# Substitutions in a minibinder against a bacterial MPN domain-containing protein

Target, a bacterial MPN domain-containing protein: MVVEISKHALEGMKEHAERGYPDEVCGVMMGDGGVVSEFAECRNLNTERAHDRYELDPLSFNSADTAAREKNLNIVGIYHSHPDHPARPSETDRVRAWGGWGYLIMSIEKGSLKDSTLWYLNEETGQFERADFSVRD

Starting binder: LEELIKKYLEERKKKGPLRPSELLRELIKVVKEYFKEQGLEEEFEKLIGEILQEIWEMMQEYQREIRKQ

Structure prediction before any mutation:
């Protein structure tokens, strides 16, 4: 499970999410041993304005996976933004979730990051459970 | 193409869970070999975006089916 996100990765994901406002953005978290040390932006294919869904581009994902392997890292989760909505997973987020990955949700209110939350799917209940993380330099 | 991926996913179910990136890589390999066997390697490269989209959608559908069981 992710227990730590580097300041570098968090700032990078924050910049991506703020730059994409008012559109939802998404990408991957990359790390090892419960520490996210890198990230990669992915294209969100969803052109609709439904605030409860994103469509991660599989080409972006495949490229990010290749980059992670070159750095001896793994994709350990997904991040995405909720422009002007709380940092809470939607029903769509839950239905699409993979067990074993962390889901970082970033609430961007009026163009600025207001909250970030980390979630894991409990495969027995089918529900997201909130997880804590720390930020390190 | 859908039948190939569906058949592979049913067989893969018996081996236990994989991380999504590992399953994606396995499915890409399966589809690529299928195109190679047909002499269509160039067509695979031209259609890689569409193939990845189809694989991804089928993986998500497969994951939802497992959760219902």

All structures and binding changes are computed rather than measured, and reflect how a structure prediction model rates each variant's interface.

## Trial 1: p.Gln63Asn

Binder Gln63, in helix 3, rests against target Trp98. With asparagine here, the design ranks far better and becomes the parent. Asn63 keeps that contact and adds a hydrogen bond to the target's Ala97 backbone, suggesting that the shorter side chain positions its amide better.

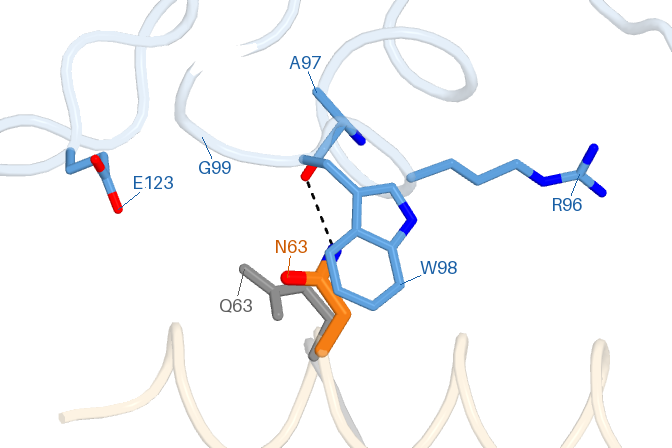
Binder p.Gln63Asn near target Ala97 and Trp98, with the old side chain gray, the new one orange and target residues blue. The close-ups each come from a single predicted structure, whose polar contacts are dashed; the text counts only contacts that most of the models share.

## Trial 2: p.Leu24Val and p.Gln53Glu

Binder Leu24 (helix 2) contacts target Phe61 and Asn62, while binder Gln53 (helix 3) meets target Pro58. Predicted affinity falls, and the parent stays. Val24 no longer reaches target Asn62, and Glu53 only grazes target Pro58. Either loss of packing could be responsible.

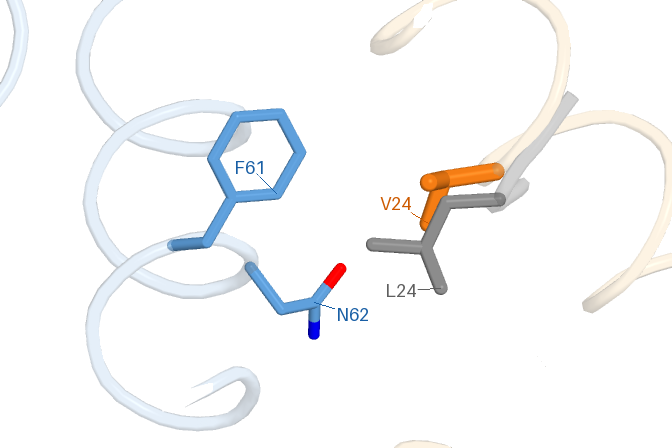
Binder p.Leu24Val beside target Phe61 and Asn62.

## Trial 3: p.Arg25Gly

In helix 2, binder Arg25 forms a salt bridge with target Asp65 and lies against target Arg69. The glycine variant ranks far lower and is dropped. Gly25 makes no lasting contact. Losing the bridge, together with glycine's tendency to loosen helices, probably outweighs any relief of repulsion between the arginines.

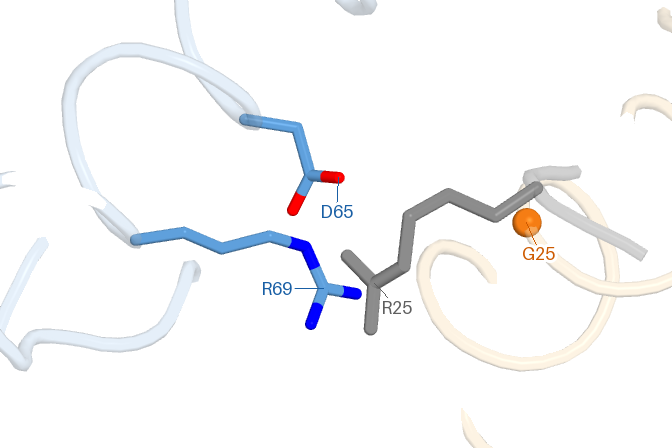
Binder p.Arg25Gly beside target Asp65 and Arg69.

## Trial 4: p.Leu52Met, p.Met59Phe and p.Arg67Gln

Along binder helix 3, Leu52 touches target Pro58 and Leu59, and Met59 touches target Trp98. Binder Arg67 hydrogen-bonds to the target backbone at Arg94, Val95 and Ala97 and leans on target Leu121. The combination ranks far worse and is discarded. The model cannot place this binder reliably, so no single substitution can be blamed.

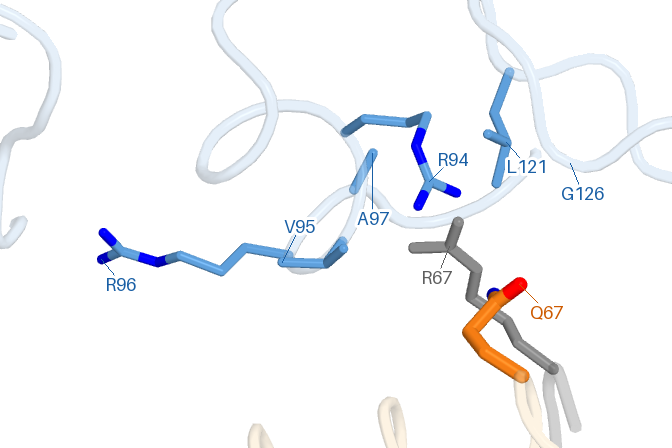
Binder p.Arg67Gln near target Arg94, Val95 and Ala97.

## Trial 5: p.Leu52Ile, p.Gln53Ser and p.Arg67Tyr

Binder Leu52 and Gln53 both touch target Pro58, while binder Arg67 bonds to the target backbone. The variant is predicted to bind much more weakly, so the parent stands. Ile52 preserves its packing, Ser53 hardly reaches the proline, and Tyr67 lies against target Leu121 and Glu123. The missing backbone bonds are a likely contributor.

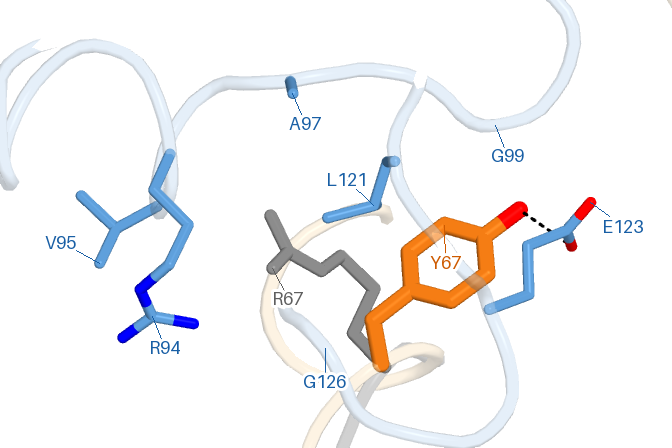
Binder p.Arg67Tyr near target Leu121 and Glu123.

## Trial 6: p.Asn63Ile

Binder Asn63 bonds to target Ala97 and contacts target Trp98. Isoleucine ranks far lower and is not kept. Its binding arrangement is uncertain, but a hydrocarbon side chain cannot supply the amide's hydrogen bond, which may explain the drop.

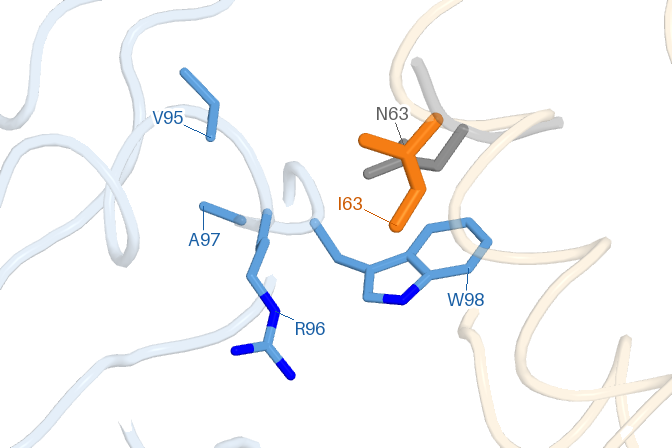
Binder p.Asn63Ile beside target Ala97 and Trp98.

## Trial 7: p.Ser21Leu

Binder Ser21, in helix 2, sits against target Phe61 and Asp65. With leucine, predicted affinity falls, leaving the parent unchanged. Leu21 additionally reaches target Ile75, but binder Leu24 loses target Asn62 and binder Arg19 switches partners. The extra bulk may shift the helix.

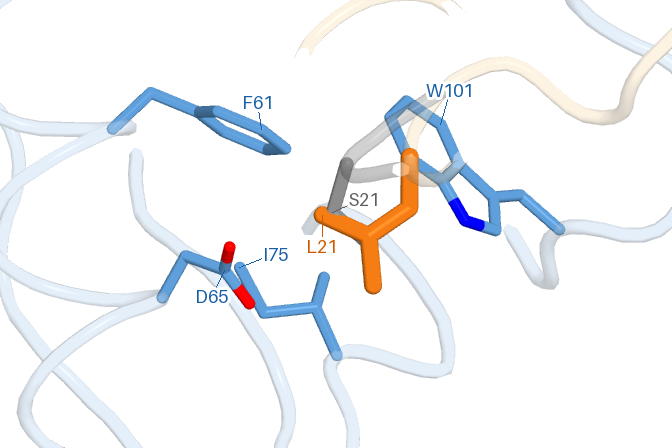
Binder p.Ser21Leu among target Phe61, Asp65 and Ile75.

## Trial 8: p.Leu52Met and p.Arg67Asn

Binder Leu52 covers target Pro58 and Leu59, and binder Arg67 reaches the backbone around target Val95. This pair ranks far worse and is set aside. Met52 adds contact with target Asn62, whereas Asn67 merely brushes target Ala97 and Leu121. Asparagine appears too short to make arginine's hydrogen bonds.

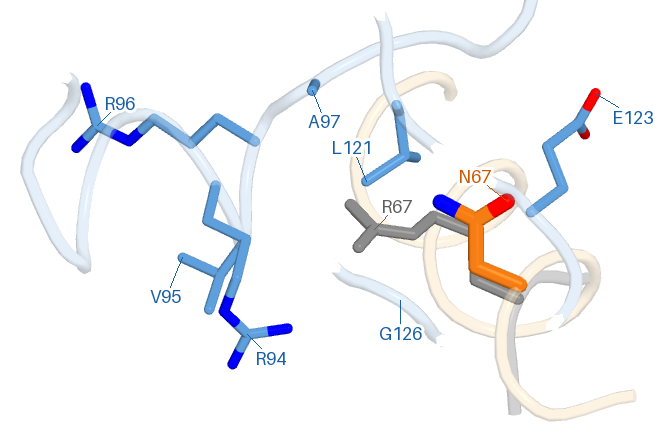
Binder p.Arg67Asn near target Val95, Ala97 and Leu121.

## Trial 9: p.Gln53Arg, p.Asn63Gln and p.Arg64Gln

In binder helix 3, Gln53 contacts target Pro58, Asn63 bonds to target Ala97, and Arg64 skims target Val95. The variant ranks lower, and the parent remains. Binder Gln64 settles against the valine, but Gln63 lacks the backbone bond and Arg53 brings positive charge near target Arg43. Either drawback could contribute.

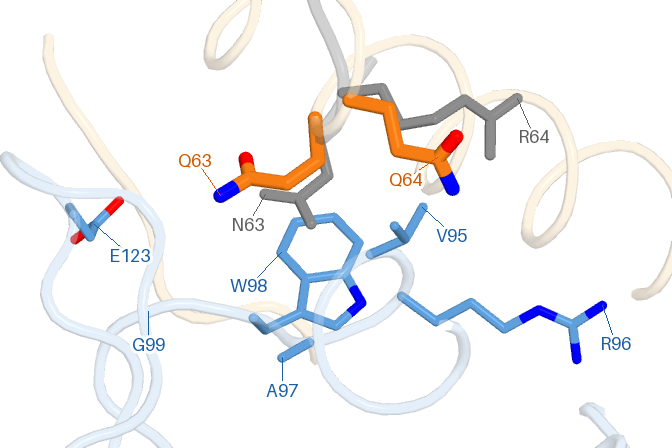
Binder p.Asn63Gln and p.Arg64Gln near target Val95, Ala97 and Trp98.

## Trial 10: p.Ser21Val, p.Leu24Phe and p.Ile48Leu

Binder Ser21 touches target Phe61 and Asp65, binder Leu24 touches target Phe61 and Asn62, and binder Ile48 (helix 3) has no stable target contact. Predicted affinity rises, making this the new parent.

Val21 now meets target Ile75 and Trp101, Phe24 keeps leucine's partners, and Leu48 stays off the interface. Binder Leu23 gains target Trp98, and binder Arg19 forms a salt bridge with target Glu123. A better hydrophobic fit along helix 2 is plausible, although the individual contributions cannot be separated.

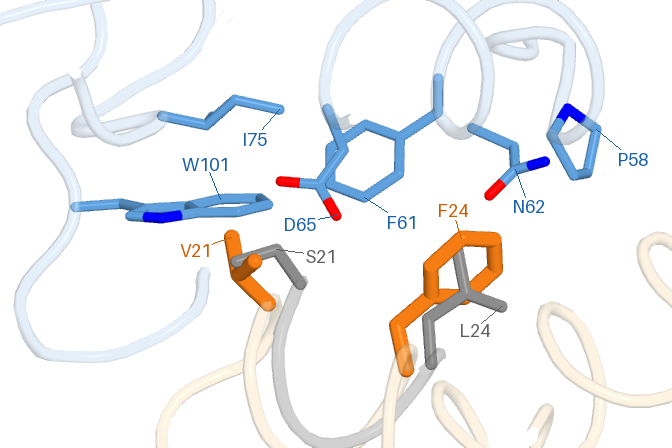
Binder p.Ser21Val and p.Leu24Phe near target Phe61, Asn62, Ile75 and Trp101.

## Trial 11: p.Phe24Ile

Binder Phe24 spans target Phe61 and Asn62. Isoleucine ranks worse, so phenylalanine stays. Like valine earlier, Ile24 retains only target Phe61, suggesting that β-branched side chains cover this surface less well.

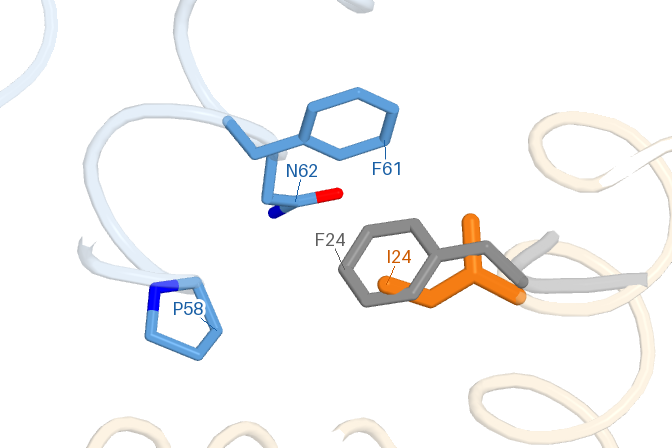
Binder p.Phe24Ile beside target Phe61 and Asn62.

## Trial 12: p.Glu54Thr and p.Lys68Ala

Neither Glu54 nor Lys68, in binder helix 3, consistently touches the target. The variant ranks higher, and both substitutions carry forward. The new residues make no steady contact either, so the interface offers no explanation.

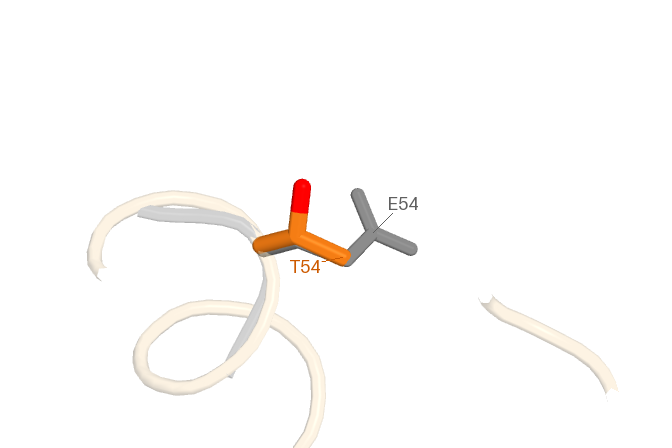
Binder p.Glu54Thr, with no target residue close enough to show.

## Trial 13: p.Glu2Arg and p.Arg67Lys

Binder Glu2 (helix 1) lies off the interface, while binder Arg67 bonds to the target backbone and contacts target Val95 and Leu121. The ranking is essentially unchanged, and the parent is retained. Arg2 finds no target partner, and Lys67 preserves the backbone bonds, so another long, positive donor seems adequate.

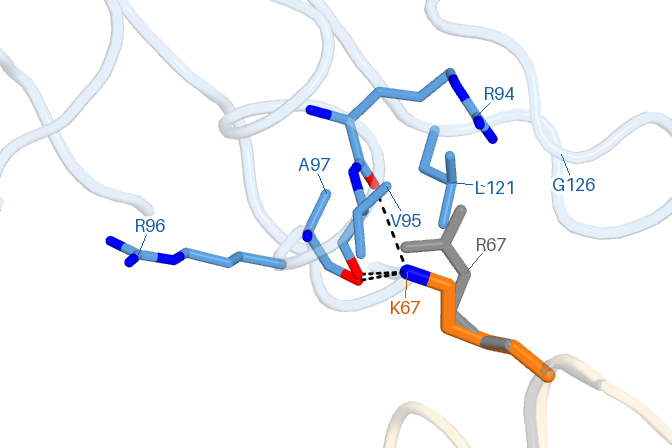
Binder p.Arg67Lys near target Arg94, Val95 and Ala97.

## Trial 14: p.Arg64Gln

Binder Arg64 has no persistent target contact in this parent. Predicted affinity stays about level, and arginine is kept. Gln64 only brushes target Val95 and Arg96, consistent with a peripheral position.

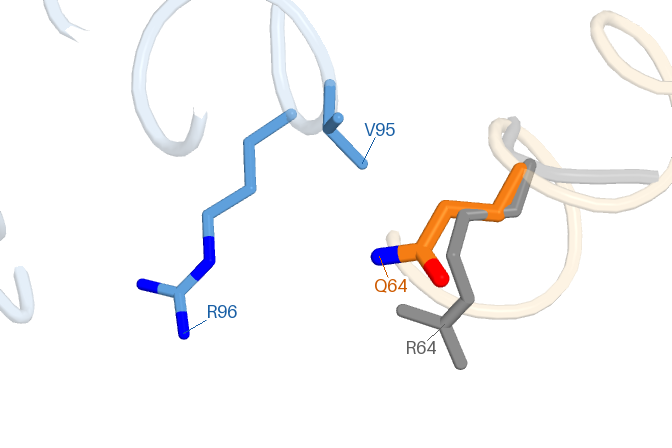
Binder p.Arg64Gln beside target Val95 and Arg96.

## Trial 15: p.Leu1Met

Leu1, in the binder's N-terminal loop, makes no stable target contact. The methionine variant is predicted to bind more tightly and becomes the parent. Met1 also stays off the interface, leaving the gain unexplained by contacts.

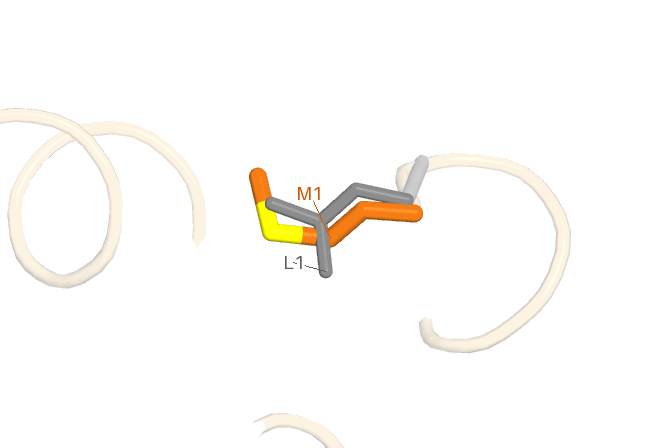
Binder p.Leu1Met, with no target residue near enough to draw.

## Trial 16: p.Leu23Asn, p.Phe24Met and p.Asn63Gly

Binder Leu23 (helix 2) and Asn63 both touch target Trp98, and the latter bonds to target Ala97. Binder Phe24 covers target Phe61 and Asn62. Predicted affinity falls sharply, and the parent stands. Asn23 and Gly63 disengage, and Met24 keeps only target Phe61. Binder Leu18 and Gln60 now meet the tryptophan, apparently without making up for the combined losses.

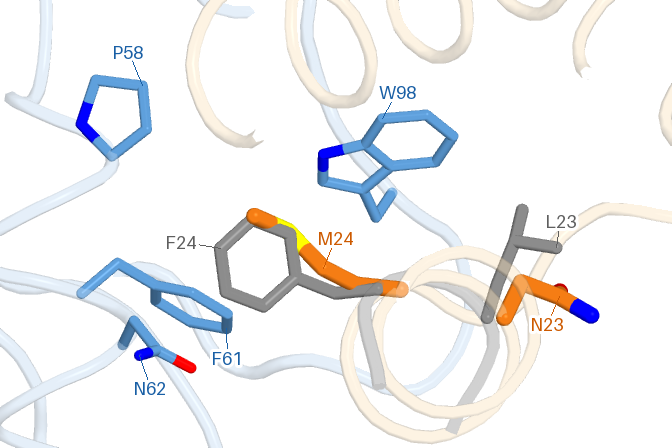
Binder p.Phe24Met and p.Leu23Asn near target Phe61, Asn62 and Trp98.

## Trial 17: p.Met59Asp

Binder Met59 lies against target Trp98. Aspartate ranks far lower and is rejected. No reliable complex is predicted, but burying a short, charged side chain beside an aromatic ring is probably costly.

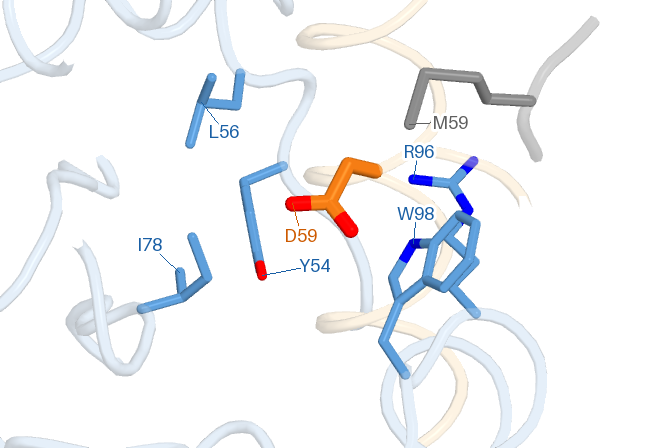
Binder p.Met59Asp, overlaid on the parent's pose, near target Leu56 and Trp98.

## Trial 18: p.Arg67Tyr

Binder Arg67 bonds to the backbone of target Arg94, Val95 and Ala97. Tyrosine alone ranks far worse, so arginine stays. Tyr67 touches target Leu121 and hydrogen-bonds to target Glu123, which seems a poor exchange for the backbone bonds.

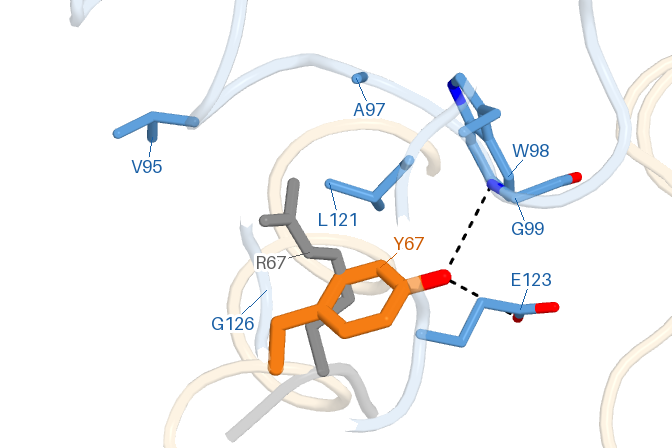
Binder p.Arg67Tyr near target Ala97, Leu121 and Glu123.

## Trial 19: p.Asn63Phe

Binder Asn63 engages target Trp98 and the target's Ala97 backbone. The phenylalanine variant is predicted to bind much more weakly and is not adopted. Phe63 still contacts the tryptophan but loses the hydrogen bond, and binder Leu23 loses target Trp98. Aromatic bulk apparently cannot replace the small amide.

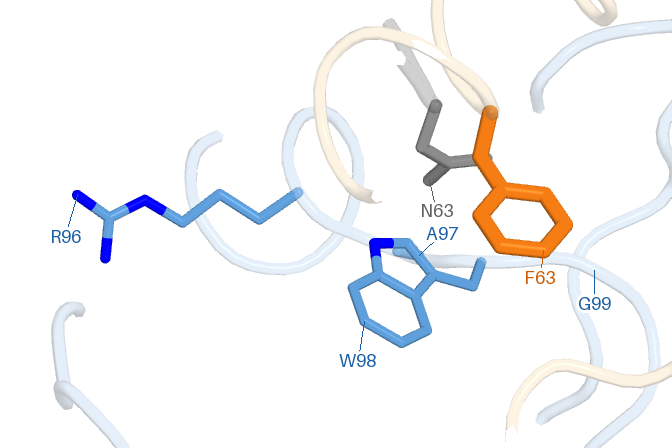
Binder p.Asn63Phe beside target Ala97 and Trp98.

## Final design

The best design carries p.Leu1Met, p.Ser21Val, p.Leu24Phe, p.Ile48Leu, p.Glu54Thr, p.Gln63Asn and p.Lys68Ala. It ranks far better than the start, with a confidently predicted interface.

Final binder: MEELIKKYLEERKKKGPLRPVELFRELIKVVKEYFKEQGLEEEFEKLLGEILQTIWEMMQEYNREIRAQ

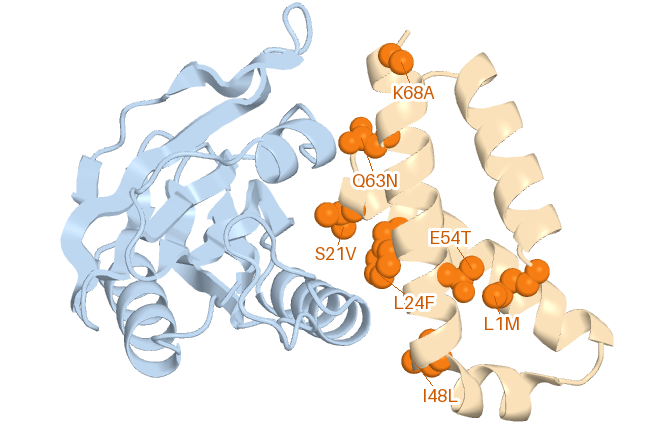
The final complex, with the target pale blue, the binder pale orange and side chains that differ from the start as orange spheres.

## What the predictions favor

The predictions favor hydrogen bonds from binder helix 3 to the target backbone between Arg94 and Ala97. Asparagine is the best residue tried at binder position 63, and position 67 suits a long, positive donor: arginine, or apparently lysine. Binder Arg25 supplies a salt bridge to target Asp65.

Hydrophobic packing carries much of the rest. Binder Pro20, Leu23 and Met59 surround target Trp98, while binder Phe24, Leu52, Gln53 and Trp56 cover the target helix bearing Pro58 and Phe61. Binder Val21, favored as part of a combination, meets target Ile75 and Trp101. The roles of binder Pro20 and Trp56 rest on modelled contacts alone.

On the binder, the predictions disfavor leucine at 21, β-branching at 24, glycine at 25, aspartate at 59, glutamine or bulky hydrophobic residues at 63, and tyrosine or, probably, shorter amides at 67.